# Tuning a minibinder against a bacterial transposase

The target is a bacterial IS200/IS605 family transposase, or possibly one domain of it.

Target sequence: MPVRIYAHLTWTTFARLPLIDASIAAFLEKFLGAECERQGTRMLAVEIVRDHVHLLIELPAAYNVPRLVQGLKGASARIANRDHIARHESLRWAQGYDLRSVGQRQLTTVEAYVRNQPAHHKGRGREGRESAPAEPVR

Starting minibinder: FNEYERLVRETRGMSRREKLRMLPIAQRELKRIEDDGDDGDDDDEEEKMMLRFLINLLIFDLIVLQ

Modelled complex:
Amino acid sequence: MPVRIYAHLTWTTFARLPLIDASIAAFLEKFLGAECERQGTRMLAVEIVRDHVHLLIELPAAYNVPRLVQGLKGASARIANRDHIARHESLRWAQGYDLRSVGQRQLTTVEAYVRNQPAHHKGRGREGRESAPAEPVR
Amino acid sequence: FNEYERLVRETRGMSRREKLRMLPIAQRELKRIEDDGDDGDDDDEEEKMMLRFLINLLIFDLIVLQ
């Protein structure tokens, strides 16, 4: 039976400071896509805001999450700083990440949620935003 | 899962140059939240407290540990 593993991966900047500007976001979009491909991971959606990154990914059968995250987080900050995409070497990630499995039936809903991050960043309208995901709550 | 403890640990791993860069960024972000999102939201208050803690930690390290 084929193994289908989908995940929502999230990580933040150091202290959630607004370290990601438009130039850094454009770099990250390209770099993370290429790095996912290099590691046999399919990147289904990506959203990058000023203080964190969301990825919706499909993991390969022989996945290694720590290795994937090191390539995504560690290399991205190092290269952005080395190549002066981040001024004064200012890009720094917080330790850790959040990885959660996503059911195949929920992919469209989670993809829409990921792509809508700029409009609903941490629930500006706390109560009203939680009703926006079309996912059946049961 | 103590975010304050993690912040101390991560800040201790920063060079002086990095601390000098992060301090004004943290100060600017605190001011932004105070000006923009100050509607009494508990999440905003916790975020402001964390930023004030970080700013004090950075200042202490930069001044005391010169």
């Amino acid at each position: 039976m084929p193994v289908r593993i989908y995940a929502h991966l999230t990580w933040t900047t150091f202290a959630r400071l607004p370290l990601i500007d438009a130039s850094i976001a454009a770099f990250l979009e390209k770099f993370l896509g290429a790095e996912c491909e290099r590691q046999g991971t399919r990147m289904l959606a990506v959203e990058i805001v000023r203080d964190h990154v969301h990825l919706l990914i499909e993991l390969p059968a022989a996945y290694n999450v720590p290795r994937l995250v090191q390539g995504l987080k560690g290399a991205s900050a190092r290269i952005a700083n080395r190549d002066h995409i981040a001024r004064h070497e200012s890009l720094r990630w917080a330790q850790g990440y959040d990885l959660r499995s996503v059911g195949q039936r929920q992919l469209t809903t989670v993809e829409a949620y990921v792509r809508n991050q700029p409009a609903h960043h941490k629930g500006r309208g706390r109560e009203g935003r939680e009703s926006a995901p079309a996912e059946p709550v049961r | 899962f103590n975010e304050y403890e993690r912040l101390v640990r991560e800040t201790r791993g920063m060079s002086r140059r990095e601390k000098l860069r992060m301090l004004p960024i943290a100060q600017r972000e605190l001011k932004r939240i105070e000006d923009d999102g100050d509607d009494g939201d508990d999440d905003d208050e916790e975020e402001k407290m964390m930023l004030r803690f970080l700013i004090n930690l950075l200042i202490f390290d930069l001044i005391v540990l010169q």

All structures and binding effects here are computed rather than measured, so they may be mistaken.

## Around the target's Phe14, Leu17 and Glu89

The first swap is M14Y. The binder's Met14 sits in a loop and rests against the target's Phe14 and Arg92. Compared with the starting design, the predicted outcome is a heavy loss. The model can no longer place the binder with confidence, so there are no new contacts to read. Possibly the slim, flexible methionine fits a space that cannot take a rigid ring. The starting sequence remains the working design.

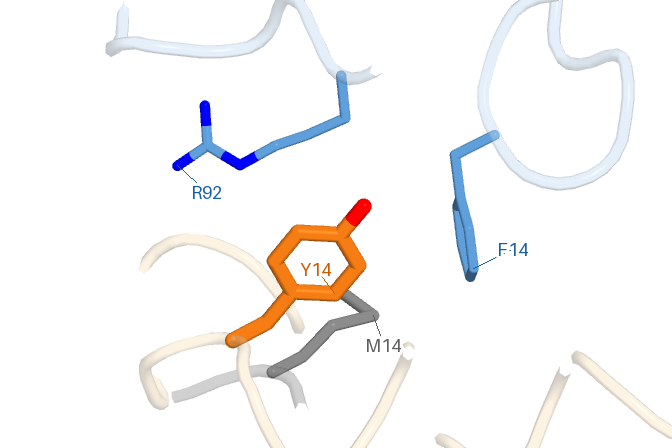
M14Y beside the target's Phe14 and Arg92, with the old side chain in gray, the new one in orange and target residues in blue. Only one of the repeated predictions is pictured each time, with dashes for its possible hydrogen bonds; only those that persist from model to model count as bonds in the text.

R17E reverses a charge on the binder's helix 2, where Arg17 forms a salt bridge with the target's Glu89. The swap is expected to leave binding about as is. Glu17 finds no lasting partner, which suggests the bridge is dispensable, as solvent-exposed ion pairs often are. Arg17 stays.

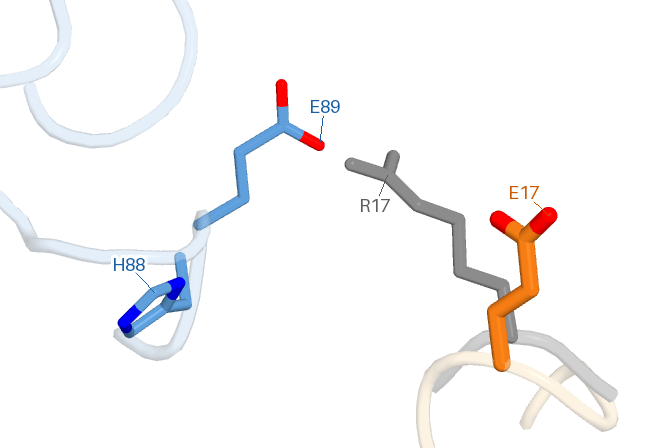
R17E with the target's His88 and Glu89.

A26L enlarges a helix 2 residue that only grazes the target's Leu17. Per the model, it probably lowers affinity. Leu26 does pack against Leu17, as does the binder's Glu29. However, the binder's Leu7 loses the target's Phe14 and Ala15, and its Met22 loses the target's Leu19. The extra bulk seems to buy a local contact by unseating others, so the swap is dropped.

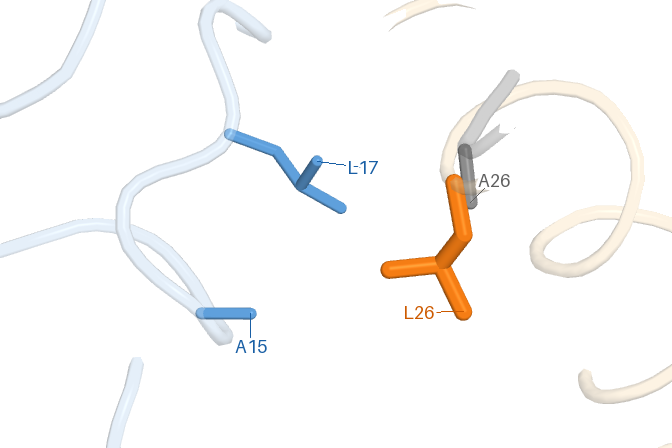
A26L next to the target's Ala15 and Leu17.

E10R changes helix 1, where the binder's Glu10 lies against the target's Phe14, Ala94 and Gln95 and hydrogen-bonds to the Gln95 backbone. Against the working design, the computed result is a large loss. No reliable binding arrangement emerges. A likely reason is that arginine cannot accept a backbone hydrogen bond as a carboxylate can, and it also brings positive charge near the target's Arg92. Glu10 is kept.

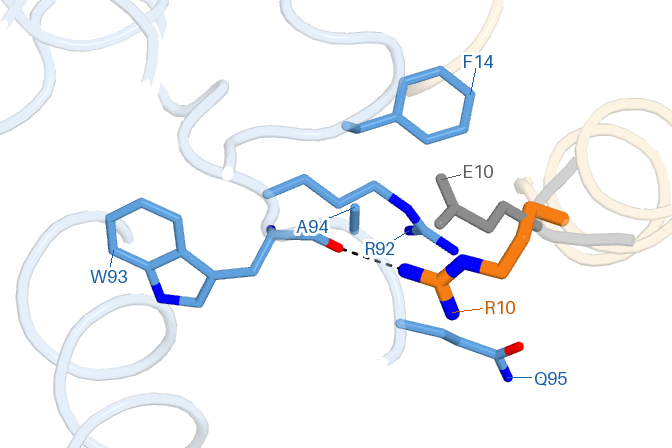
E10R among the target's Phe14, Arg92, Trp93, Ala94 and Gln95.

## The binder's N-terminus and the side facing Arg50

F1M replaces the binder's first residue, which has no consistent contact with the target. It is expected to improve binding. Met1 makes no stable contact either. Elsewhere, the binder's Arg21 now packs on the target's Glu89 and hydrogen-bonds to its backbone, while the bridge from the binder's Arg17 to Glu89 disappears. Any benefit looks indirect, and the contacts don't show how it arises. This variant becomes the working design.

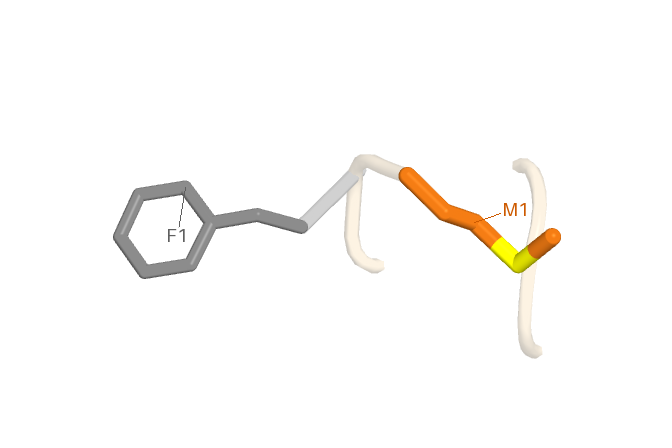
F1M, with no target residue close enough to draw.

D36E lengthens an acidic side chain on the binder's helix 2 that just brushes the target's Arg124. Per the model, affinity probably changes little. Glu36 skims the target's Gly123 instead, and the binder's Glu10 loses its packing on the target's Ala94. Neither acid appears to engage the target much from this position, and Asp36 stays.

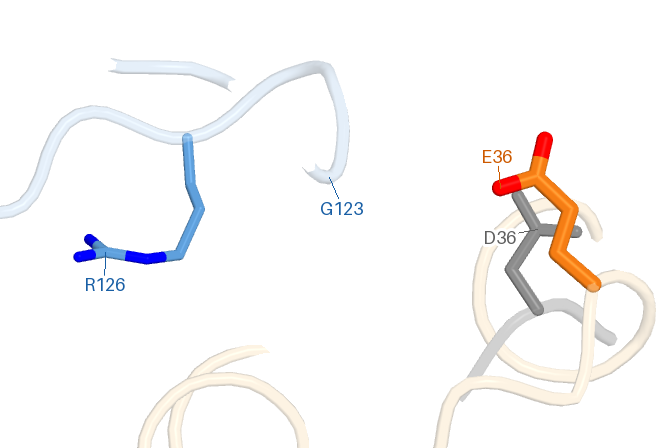
D36E near the target's Gly123 and Arg126.

E29G removes a helix 2 side chain that packs on the target's Pro18 and forms a salt bridge with its Arg50. Relative to the working design, the predicted outcome is a severe loss. The model finds no trustworthy placement for the binder. Glycine can supply neither interaction and also tends to destabilize helices, so this variant alone cannot separate the possible causes. It is discarded.

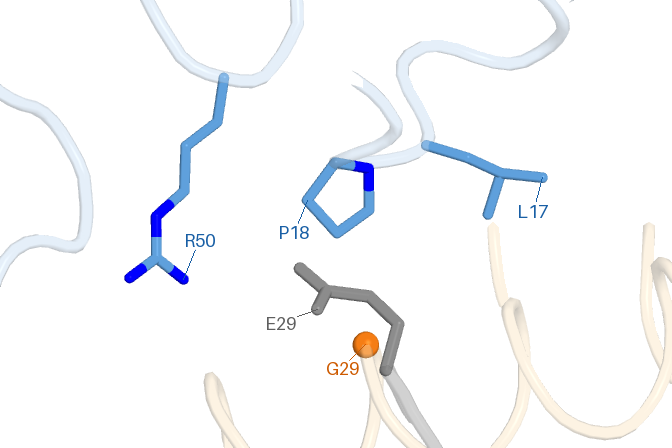
E29G with the target's Leu17, Pro18 and Arg50.

Y4E puts an acid on the binder's helix 1, in place of a tyrosine with no regular target partner. It is expected to make little difference to binding. Glu4 also stays clear of the target. The hydrogen bond from the binder's Arg21 to the target's Glu89 backbone goes missing, which suggests that bond is not essential. Tyr4 is retained.

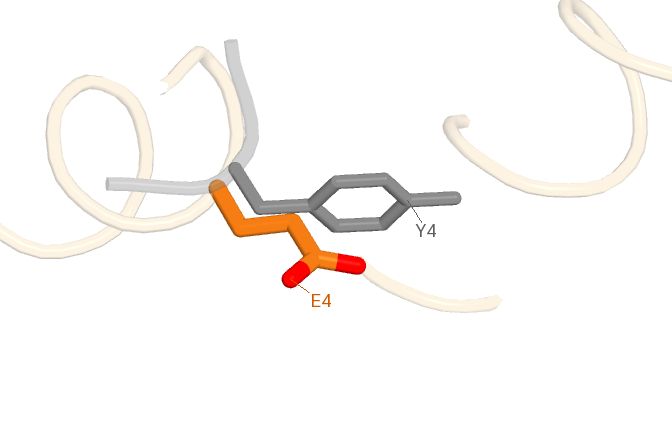
Y4E, with no target residue near enough to be shown.

## The Phe14 to Pro18 stretch and its polar borders

E10V returns to the binder's Glu10, with its packing on the target's Phe14, Ala94 and Gln95 and its bond to the Gln95 backbone. Per the model, the swap probably lowers affinity sharply. Val10 touches Phe14 and Arg92 but gives up Ala94 and Gln95. The binder's Leu7 also loses the target's Ala15, and its Met22 loses Phe14. Since arginine and valine both fare badly here, the likely requirement is a side chain that can reach the backbone and accept a hydrogen bond. Glu10 stays.

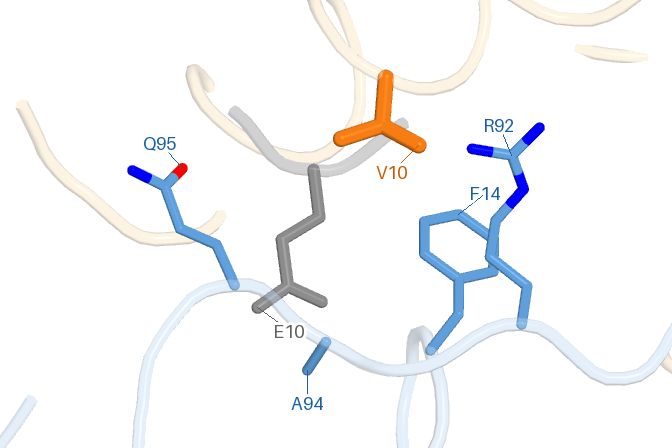
E10V with the target's Phe14, Arg92, Ala94 and Gln95.

E29N puts a shorter, neutral side chain where the binder's Glu29 meets the target's Pro18 and Arg50. Set against the working design, the modelled outcome is a loss. Asn29 still packs on Pro18, but the salt bridge is gone and the other contacts hold. That points to the charge pair as a real contributor, while the retained packing may help explain why the drop is milder than with glycine. The swap is not kept.

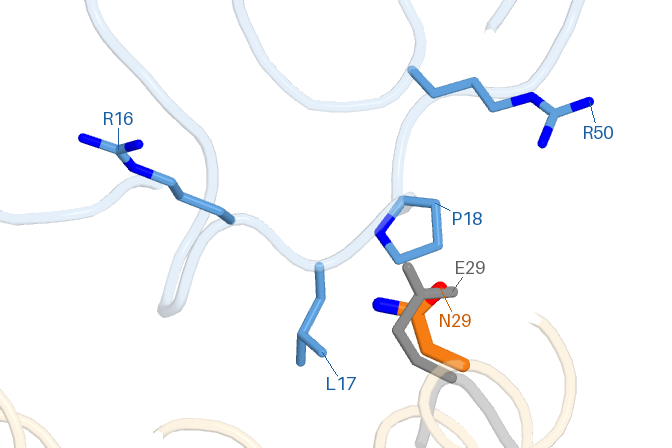
E29N beside the target's Arg16, Leu17, Pro18 and Arg50.

L54M alters the binder's helix 3, where Leu54 packs on the target's Phe14 and Leu17. It is expected to weaken binding greatly. Met54 keeps both partners and adds the target's Ala15, while the binder's Arg21 loses its packing and hydrogen bond with the target's Glu89. These changes don't readily explain so large a drop. Perhaps branched leucine fills the space more firmly than flexible methionine. Leu54 stays.

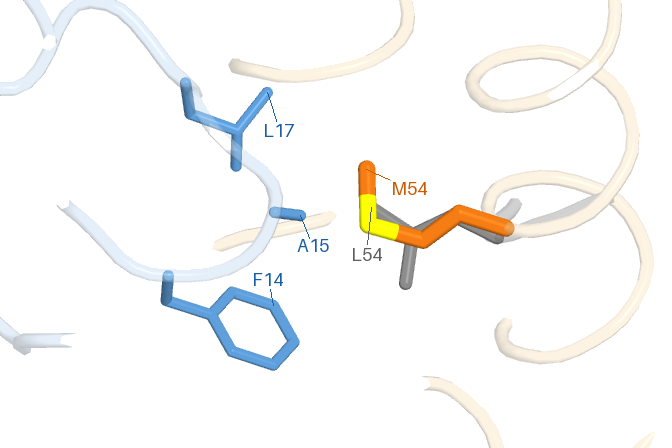
L54M against the target's Phe14, Ala15 and Leu17.

E29Y offers an aromatic ring in place of the binder glutamate that pairs with the target's Arg50 and leans on Pro18. Per the model, it probably reduces affinity. Tyr29 keeps the Pro18 contact but has no salt bridge. The binder also shifts, and its Arg21 loses the bond to the target's Glu89 backbone. All three replacements at position 29 lack a negative charge, which is the simplest shared explanation. Glu29 remains.

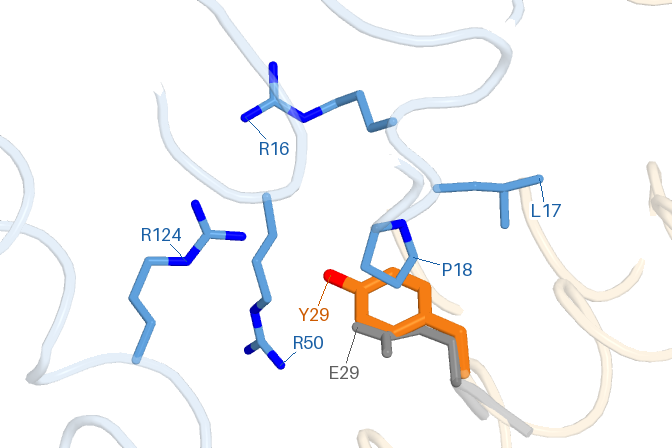
E29Y with the target's Arg16, Leu17, Pro18, Arg50 and Arg124.

L51E introduces a charge on the binder's helix 3, where Leu51 only lightly touches the target's Leu17. Compared with the working design, the predicted result is a major loss. Glu51 has no stable target contact, and the binder settles into a different position. Its Leu7 and Leu54 both leave the target's Phe14, its Arg21 loses the Glu89 backbone bond, and its Leu58 moves onto the target's Phe14 and Leu17. Leu51 may help hold the binder's helices together or shelter the hydrophobic patch, jobs that suit a carboxylate poorly. The variant is set aside.

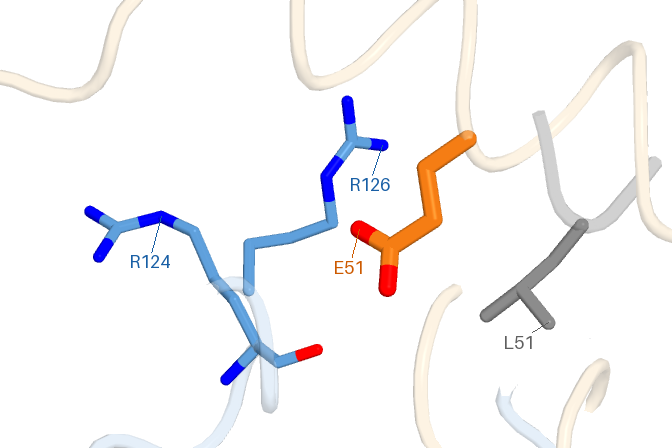
L51E with the target's Arg124 and Arg126, the old binder overlaid on the new pose.

## The rim near Gln95 and Arg16, and the binder's acidic loop

R9I replaces an arginine on the binder's helix 1 that makes only glancing contact with the target's Gln95. It is expected to leave binding roughly unchanged. Ile9 has no persistent target contact, and the salt bridge between the binder's Arg17 and the target's Glu89 returns. Position 9 seems to matter far less than its neighbor Glu10. Arg9 stays.

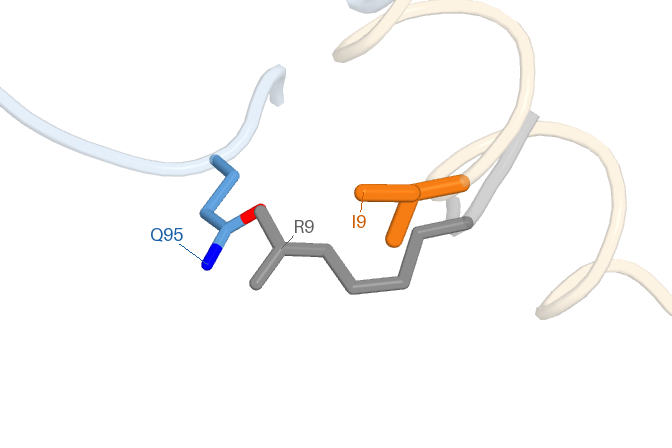
R9I near the target's Gln95.

E47R reverses a charge on the binder's helix 3, where Glu47 hardly reaches the target's Arg50 and Arg126. Per the model, it probably boosts affinity. Arg47 hydrogen-bonds to the backbone of the target's Ala15 and Arg16 and packs on Arg16. The binder's Ala26 now packs on the target's Leu17, and its Arg17 regains the bridge to Glu89. Arginine is a long hydrogen-bond donor well suited to backbone carbonyls, and those bonds apparently outweigh the repulsion from the target's Arg16. The swap joins F1M in the working design.

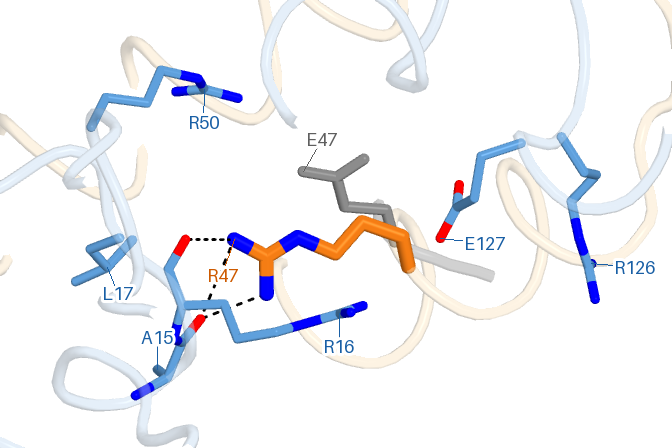
E47R with the target's Ala15, Arg16, Leu17, Arg50, Arg126 and Glu127.

G40D adds another acid to the binder's aspartate-rich loop, where Gly40 makes no sustained contact with the target. Against the working design, the predicted outcome is a wash. Asp40 finds no partner either, presumably because this part of the loop lies away from the interface. Gly40 is kept.

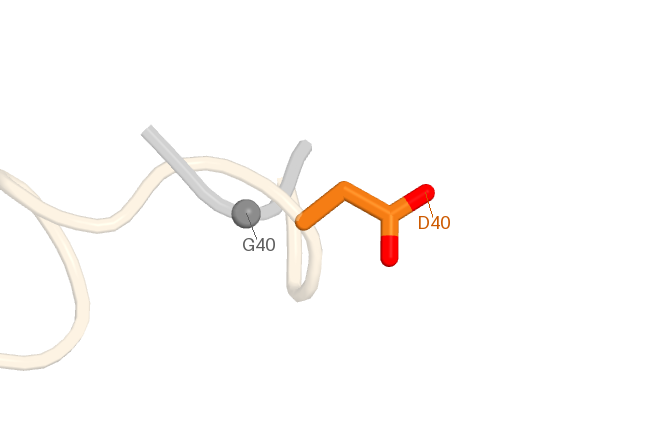
G40D, with no target residue within drawing range.

## What the target wants from a binder

The best design carries F1M and E47R. It is predicted to bind far better than the starting design, and its interface is modelled with confidence.

Final minibinder: MNEYERLVRETRGMSRREKLRMLPIAQRELKRIEDDGDDGDDDDEERKMMLRFLINLLIFDLIVLQ

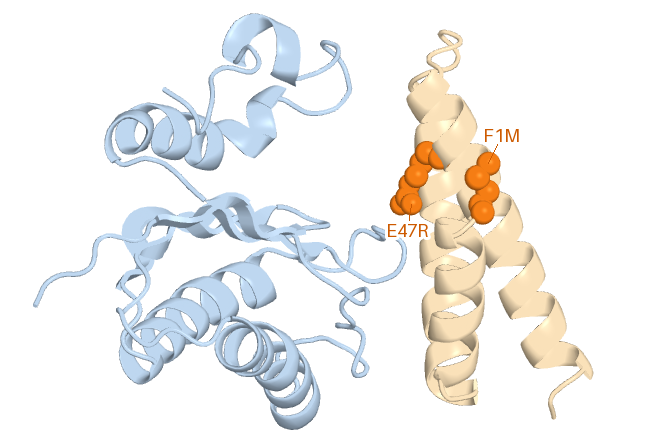
The final complex, with the target in pale blue, the binder in pale orange and the side chains changed by F1M and E47R as orange spheres.

The predictions favor a closely fitted hydrophobic cover over the target's Phe14, Ala15, Leu17, Pro18 and Leu19. The binder supplies it with Leu7, Met14, Met22, Ile25, Ala26, Met50 and Leu54. Among the residues tested, the preferences are methionine at 14, small alanine at 26, leucine at 54 and leucine at the nearby position 51.

Around that patch, the predictions favor three polar anchors on the binder: Glu10 accepting a hydrogen bond from the target's Gln95 backbone, Glu29 pairing with its Arg50, and Arg47 donating hydrogen bonds to its Ala15 and Arg16 backbone. The binder's Glu18 also pairs with the target's Arg92, and its Arg21 contacts His88 and Glu89, though neither is tested by a swap. Binder positions 4, 9, 17, 36 and 40 tolerate the one change tried at each, and methionine is favored over phenylalanine at position 1 for unclear reasons.

The modelled results argue against extra bulk at binder positions 14 and 26, an acid at 51, methionine at 54, and giving up either glutamate at 10 or 29. They also caution against judging a swap by added contacts or charge alone, since Met54 touches more of the target yet fares much worse, while Arg47 is favored even beside another arginine.